# Minibinder variants against a Comamonadaceae GAF domain protein

The target was a GAF domain-containing protein from Comamonadaceae, and the sequence used may represent a single domain of it.

Target sequence: MSAPSDPTRDALEAYKALLAATGPAGLDFLNARVPHRYTGVYRLDGAVLRNVHLFDKQGVVTPDFLATVPLQDSFCQFVMRDGGFSSRDTACDPRLDGHKYQGVMGSYHGLPLLDNQGQLYGTLCHFDTERFPLPDEEYALLQKVARVLPAYLNKRPIPPV

Starting minibinder, 78 residues: MTALELAIVMIENTSSQIAGIKKQILELVETGEFKTKKGKQHLKFVQKMLKLRQGDMPEAYADLKRAIPKEIKRRANN

The site on the target combined helical residues from three stretches (R9 to A21, V79 to D82 and K144 to K155) with strand residues P112 and L114, loop residue G83 and the D115 to Q119 loop. The binder met it with two helices. Helix 1 ran past target K16, V148 and A151 to the D115 loop, while helix 2 lay over target G83, P112, L114 and R147.

All structures and effects described here were predicted by computation and assessed at the interface, not measured. Each trial modified the parent sequence, meaning the best design up to that point. Substitutions always refer to the binder.

## Trial 1: K48M

K48M, in helix 2, was expected to make little difference. The lysine had hydrogen bonded to the backbone of target D82, whereas methionine rested against target D82 and G83. Trading a polar contact for packing appeared to be a roughly even exchange, and K48 stayed.

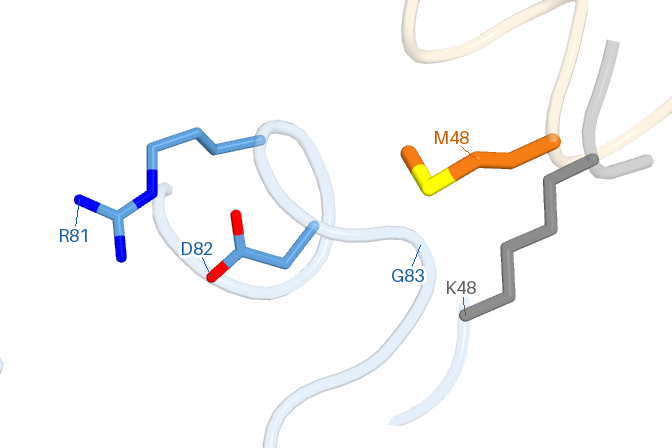
K48M beside target R81, D82 and G83, with the old side chain in gray, the new one in orange and target residues in blue. Only one of the repeated predictions is pictured each time, with dashes for its possible hydrogen bonds; the text follows the consensus of the predictions, so the two can differ.

## Trial 2: D56P

The helix 2 substitution D56P was expected to hurt and was not kept. D56 had lain against target R147 and formed a salt bridge with it, and the proline variant could not be placed reliably on the target. Proline lacks the negative charge and also disrupts helical hydrogen bonding, so either effect could have been responsible.

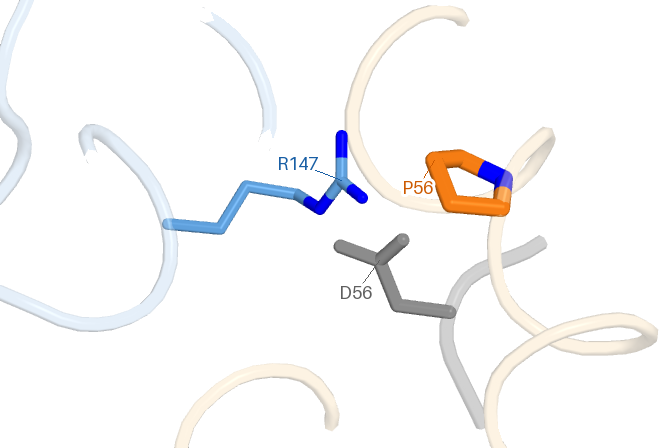
D56P next to target R147.

## Trial 3: M10I

In helix 1, M10I was expected to help, and it entered the parent sequence. Both side chains packed against target V148 and A151, so the contacts alone did not explain the gain. Isoleucine is less flexible than methionine and may have fitted this small hydrophobic patch at a lower cost in freedom of movement.

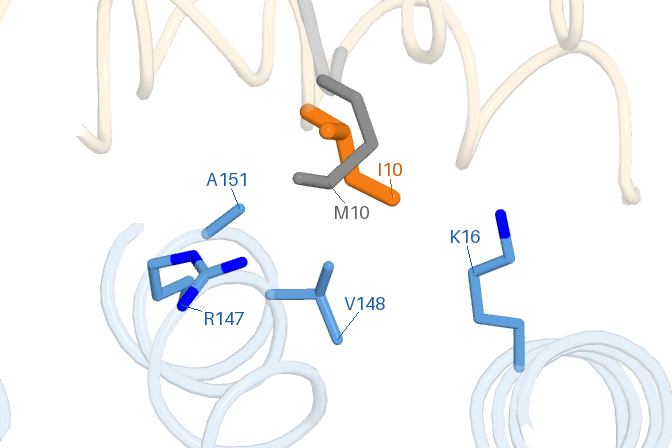
M10I among target K16, R147, V148 and A151.

## Trial 4: A3L, K48E and D56L

Together, A3L, K48E and D56L were expected to hurt badly, and all were discarded. In the parent sequence, A3 grazed target A20, K48 bonded to the backbone of target D82, and D56 paired with target R147. The variant had no dependable binding geometry. Leucine could not form the salt bridge, and glutamate may have been repelled by target D82, but the effects were not separated.

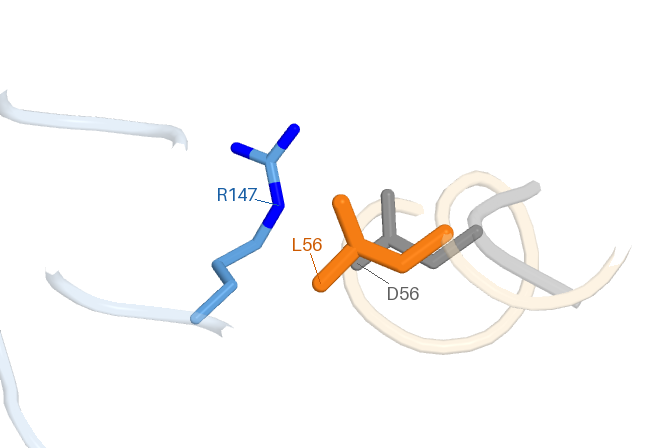
D56L near target R147, with the variant superimposed on the parent's pose.

## Trial 5: A3E

A3E, near the start of helix 1, was expected to hurt, so the parent sequence kept its alanine. A3 had only brushed target A20, and glutamate made similarly faint contact with target A17 and A20. Farther away, binder F45 lost its packing against target L114 and binder R53 lost a hydrogen bond to the backbone of target R147. A small shift of the whole binder may have caused the setback.

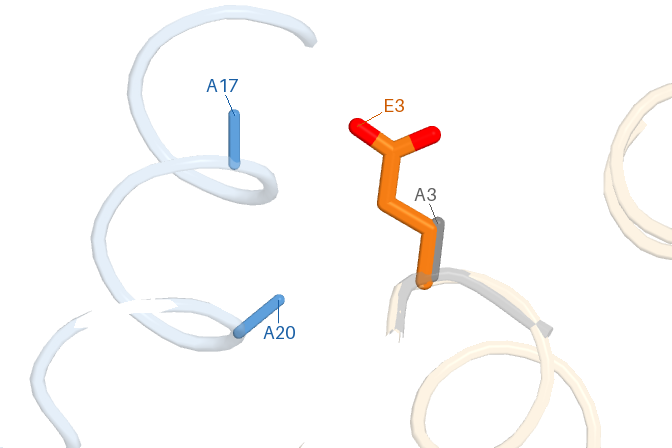
A3E beside target A17 and A20.

## Trial 6: S16L, Q17V and D56Y

The combination of S16L, Q17V and D56Y was expected to hurt severely and was dropped. On helix 1, S16 had hydrogen bonded to the backbone of target N116, and Q17 to that of target L114 and D115. Leucine and valine side chains cannot make such bonds, and tyrosine lacks the charge that paired D56 with target R147. Removing these polar anchors together probably explained why no trustworthy complex was predicted.

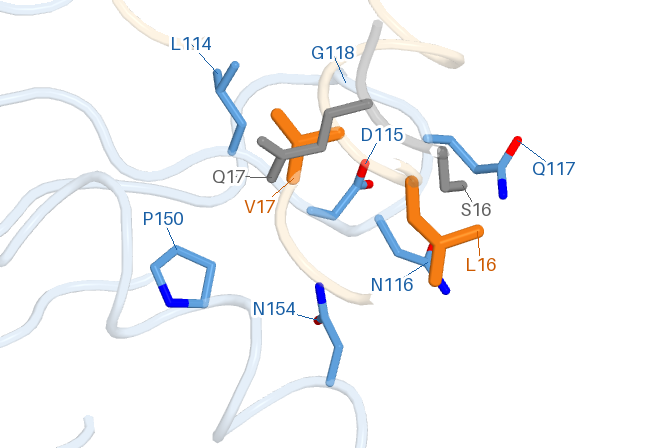
Q17V and S16L overlaid on the parent's pose, near target L114 to G118, P150 and N154.

## Trial 7: V9L

V9L was expected to help and was carried forward. In helix 1, valine had touched target A151 and K155. Leucine packed against K155 alone, while binder L6 gained contact with target L19. Leucine favors helices more than valine does, and it may have helped this end of the helix settle against the target.

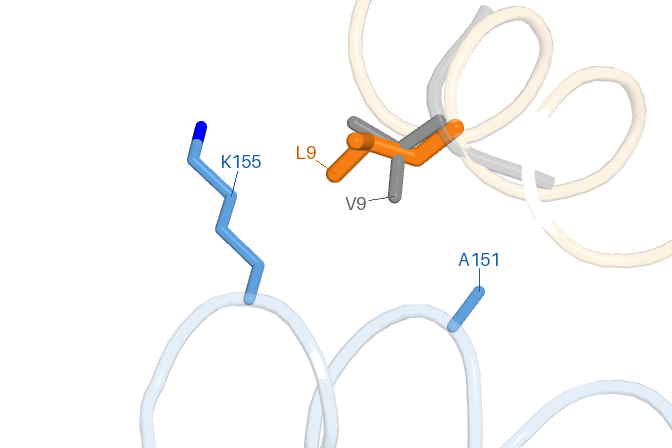
V9L with target A151 and K155.

## Trial 8: F45M, M49R and L52K

Changing helix 2 with F45M, M49R and L52K was expected to hurt greatly, and the parent sequence stood. F45 had covered target M80, G83, P112 and L114, with M49 sharing P112 and L114, while L52 just reached target R147. The variant's placement was uncertain. Likely contributors were the lost aromatic ring, a charge on a hydrophobic patch and a lysine near the target's arginine, although none was tested alone.

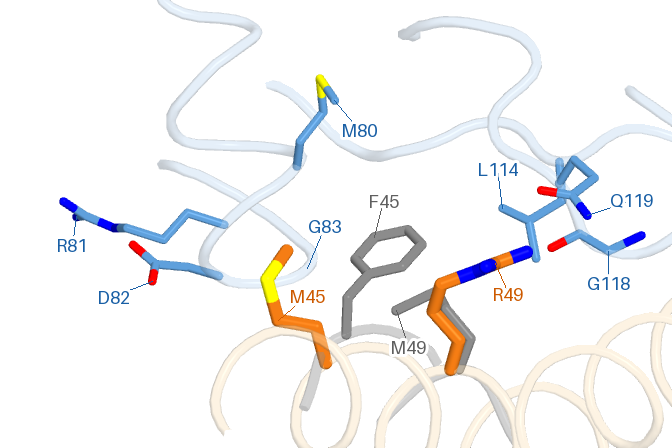
F45M and M49R laid onto the parent's pose, near target M80 to G83, L114, G118 and Q119.

## Trial 9: A60Y

A60Y, in helix 2, was expected to help greatly and joined the parent sequence. Alanine had made no consistent contact with the target. Tyrosine reached target V148, and binder L52 now packed against target R147. The large ring probably filled space that alanine had left empty, extending the hydrophobic contact that binder I10 already made with target V148.

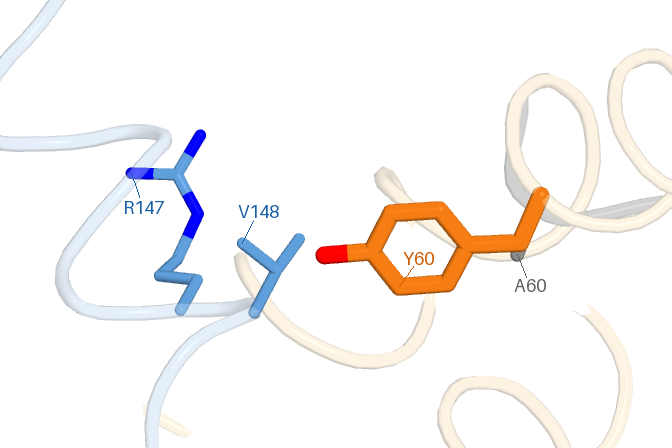
A60Y beside target R147 and V148.

## Trial 10: M1W, M49W and R53A

As a set, M1W, M49W and R53A were expected to hurt and were not adopted. At the binder's N terminus, tryptophan kept the backbone hydrogen bond and packing with target A20 and added contact with target Y152, K155 and R156. In helix 2, however, W49 held target L114 but lost P112, and A53 gave up the arginine's packing and backbone hydrogen bond with target R147. The helix 2 changes may have outweighed any benefit at the terminus.

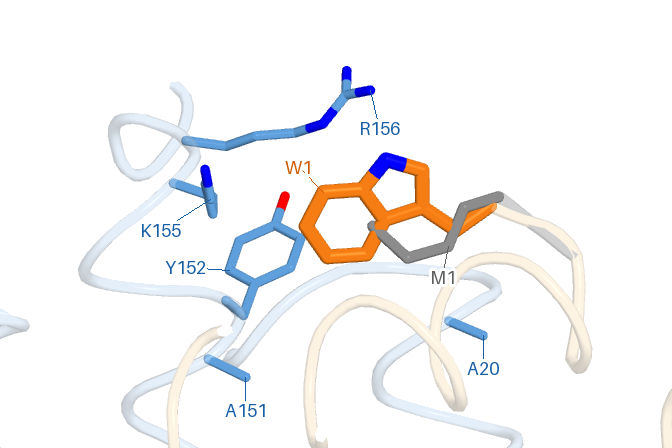
M1W among target A20, A151, Y152, K155 and R156.

## Trial 11: Q17S, G20L and D56V

Q17S, G20L and D56V were expected to hurt by a wide margin and were set aside. No convincing bound arrangement emerged. Serine was probably too short to reproduce the bonds from Q17 to the backbone of target L114 and D115. Leucine may have crowded the loop where G20 had skimmed target Q117, and valine could not maintain the salt bridge to target R147. The share of each remained unknown.

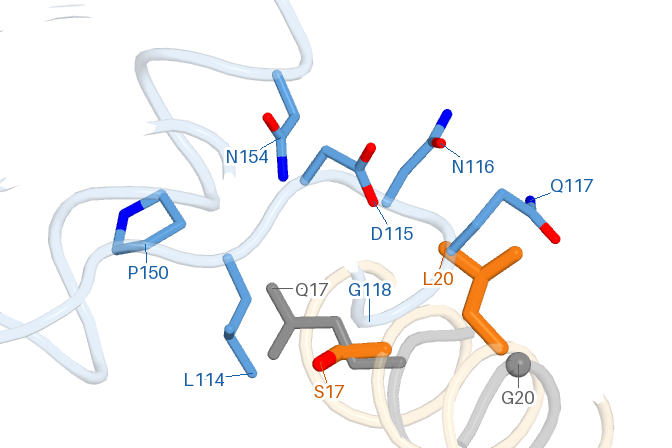
Q17S and G20L superimposed on the parent's pose, with target L114 to G118, P150 and N154.

## Trial 12: M49Q

M49Q was expected to hurt substantially, and the parent sequence was left unchanged. Methionine had sat against target P112 and L114, and with glutamine the binder could not be positioned with confidence. The side chains are similar in length, which suggested that in this sequence a polar amide was a poor replacement for hydrophobic cover.

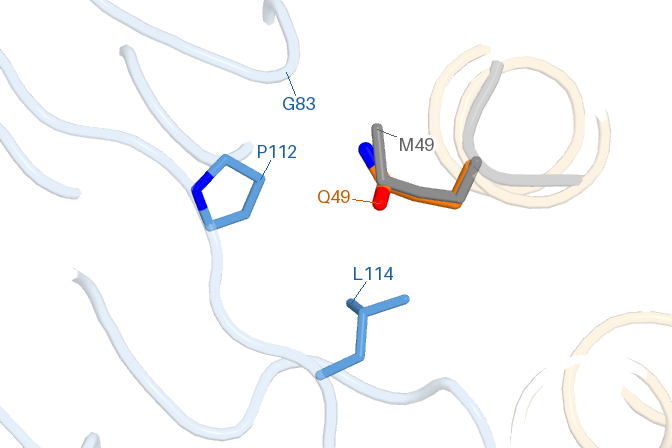
M49Q overlaid on the parent's pose, by target G83, P112 and L114.

## Trial 13: D63Y

Farther along helix 2, D63Y was expected neither to help nor to hurt, and it was not retained. Aspartate had formed a salt bridge with target K16 but also lay near the like charge of target E13. Tyrosine packed against K16 instead, while binder R66 paired with target E13 and approached the positive K16. The favorable and unfavorable changes seemed to cancel.

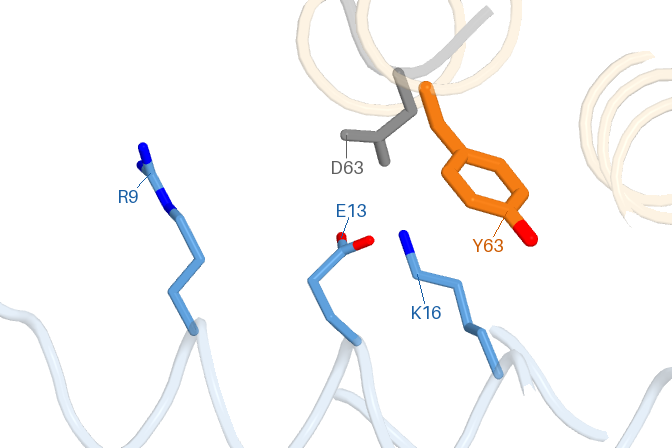
D63Y with target R9, E13 and K16.

## Trial 14: Y60L

Y60L was expected to hurt a great deal, so tyrosine remained. Leucine contacted target R147 in place of V148. On helix 1, binder L6 lost target L19 and A20, and binder I10 lost target A151. New contacts, including a salt bridge from binder E59 to target R147, did not compensate. Hydrophobicity alone therefore seemed insufficient at position 60, where the reach or shape of tyrosine may have helped seat both helices.

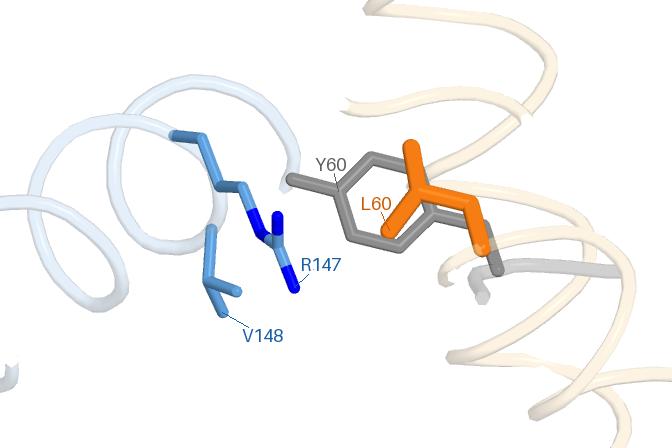
Y60L next to target R147 and V148.

## Trial 15: P58W

P58W, within helix 2, was expected to hurt and was rejected. Neither residue contacted the target consistently, but binder L52 lost its packing against target R147. The effect was presumably indirect, perhaps because replacing proline altered the path of the helix.

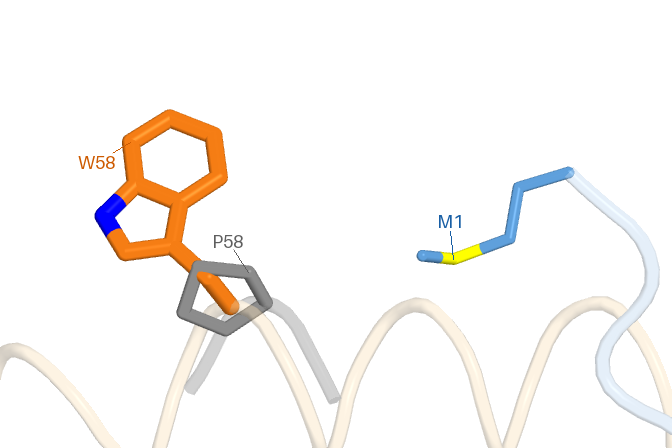
P58W shown with the target's M1.

## Trial 16: A3E

Applied to a parent sequence that now included V9L and A60Y, A3E was expected to have little effect. Alanine made no lasting target contact here, and glutamate lay against target A17. The distant losses of trial 5 did not recur, suggesting that the effect depended on the surrounding sequence. The variant was not carried forward.

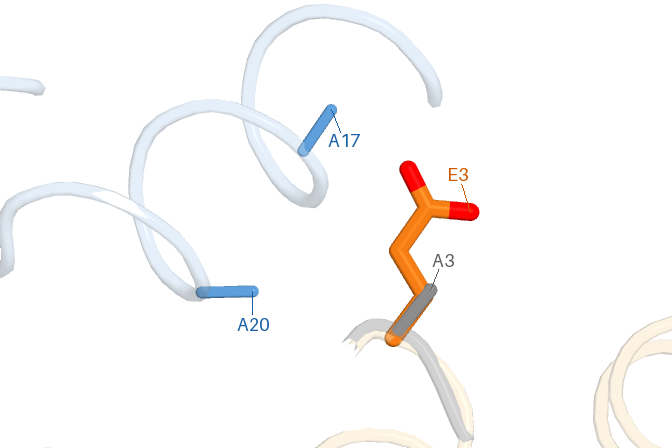
A3E near target A17 and A20.

## Trial 17: A3E, I21L and M49Q

Combined, A3E, I21L and M49Q were expected to help, and all three entered the parent sequence. E3 again lay against target A17. In helix 1, I21 had only grazed target L114, Q117 and G118, whereas leucine packed against L114 and G118. Q49 kept contact with target L114 but not P112. Binder R53 also reached target L114, losing both its backbone hydrogen bond and its close like-charge approach to target R147, and binder Q24 lost contact with target Q119.

On the same parent sequence, A3E alone had been neutral and M49Q alone strongly unfavorable. One plausible reading was that L21 supplied hydrophobic cover over target L114 and so made glutamine acceptable, but I21L was never tested separately.

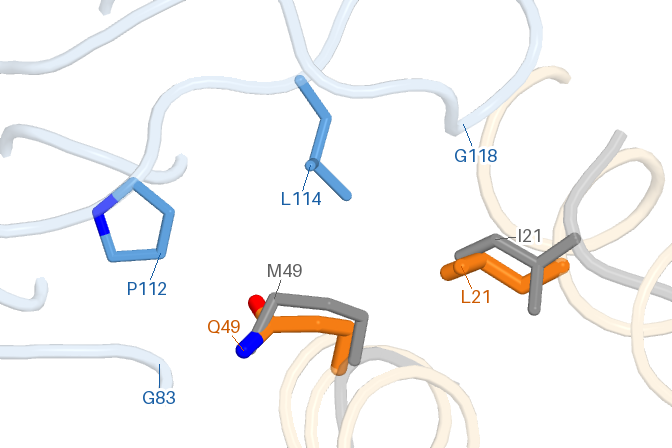
I21L and M49Q around target G83, P112, L114 and G118.

## Trial 18: R53S

For R53S, in helix 2, no appreciable change was expected, and arginine stayed. It had packed against target L114 and R147, while serine had no regular partner. That packing may have contributed little, or its loss may have been offset by removing a positive charge from the vicinity of target R147.

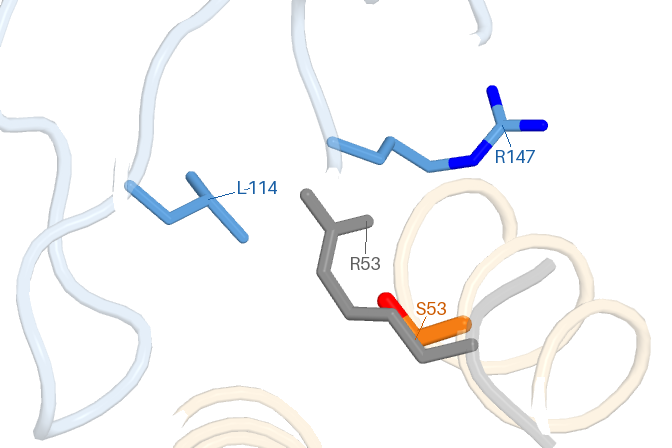
R53S with target L114 and R147.

## Trial 19: L52Y

L52Y, also in helix 2, was expected to hurt considerably and was not kept. Leucine had rested against target R147, but tyrosine found no stable contact. The bulkier ring may not have fitted the space beside the arginine, although the contacts did not fully explain so large an effect.

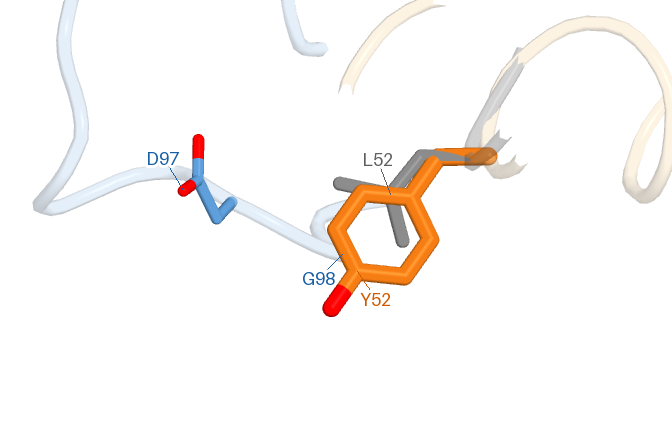
L52Y with target D97 and G98, the parent binder being laid onto the variant's pose.

## The best design

The best design came from trial 17 and carried A3E, V9L, M10I, I21L, M49Q and A60Y. It was predicted to be far better than the starting design, and its interface was modelled with confidence.

Final sequence: MTELELAILIIENTSSQIAGLKKQILELVETGEFKTKKGKQHLKFVQKQLKLRQGDMPEYYADLKRAIPKEIKRRANN

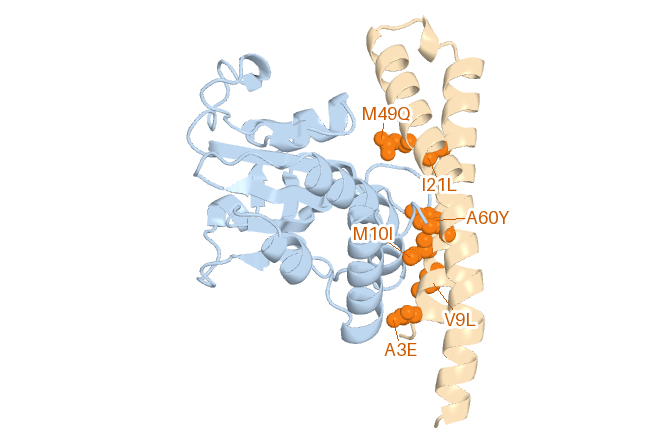
The whole final complex, with the target in pale blue, the binder in pale orange and side chains that differ from the start as orange spheres.

## What the predictions favored for this target

Against the target's helices, the predictions favored hydrophobic side chains of particular shapes. Tyrosine at binder position 60, reaching target V148, gave the clearest gain, and both alanine and leucine were far poorer there. Isoleucine was preferred to methionine at position 10, against target V148 and A151, and leucine to valine at position 9, against target K155.

The target's P112 and L114 patch appeared to need hydrophobic cover, supplied by binder F45 together with M49 or L21. Glutamine at position 49 was favored only in the company of E3 and L21.

At target R147, the predictions favored aspartate at binder position 56 and leucine at 52. Along the target backbone from L114 to N116, they favored hydrogen-bonding side chains such as binder S16 and Q17. Every variant that replaced D56, S16 or Q17 fared worse, although that evidence came only from combined substitutions and a proline.

The changes to avoid were stripping those polar contacts, placing positive charges at binder positions 49 and 52 while removing the F45 ring, and introducing tyrosine at 52 or tryptophan at 58. Binder positions 48, 53 and 63 were more forgiving, accepting methionine, serine and tyrosine respectively with little predicted change.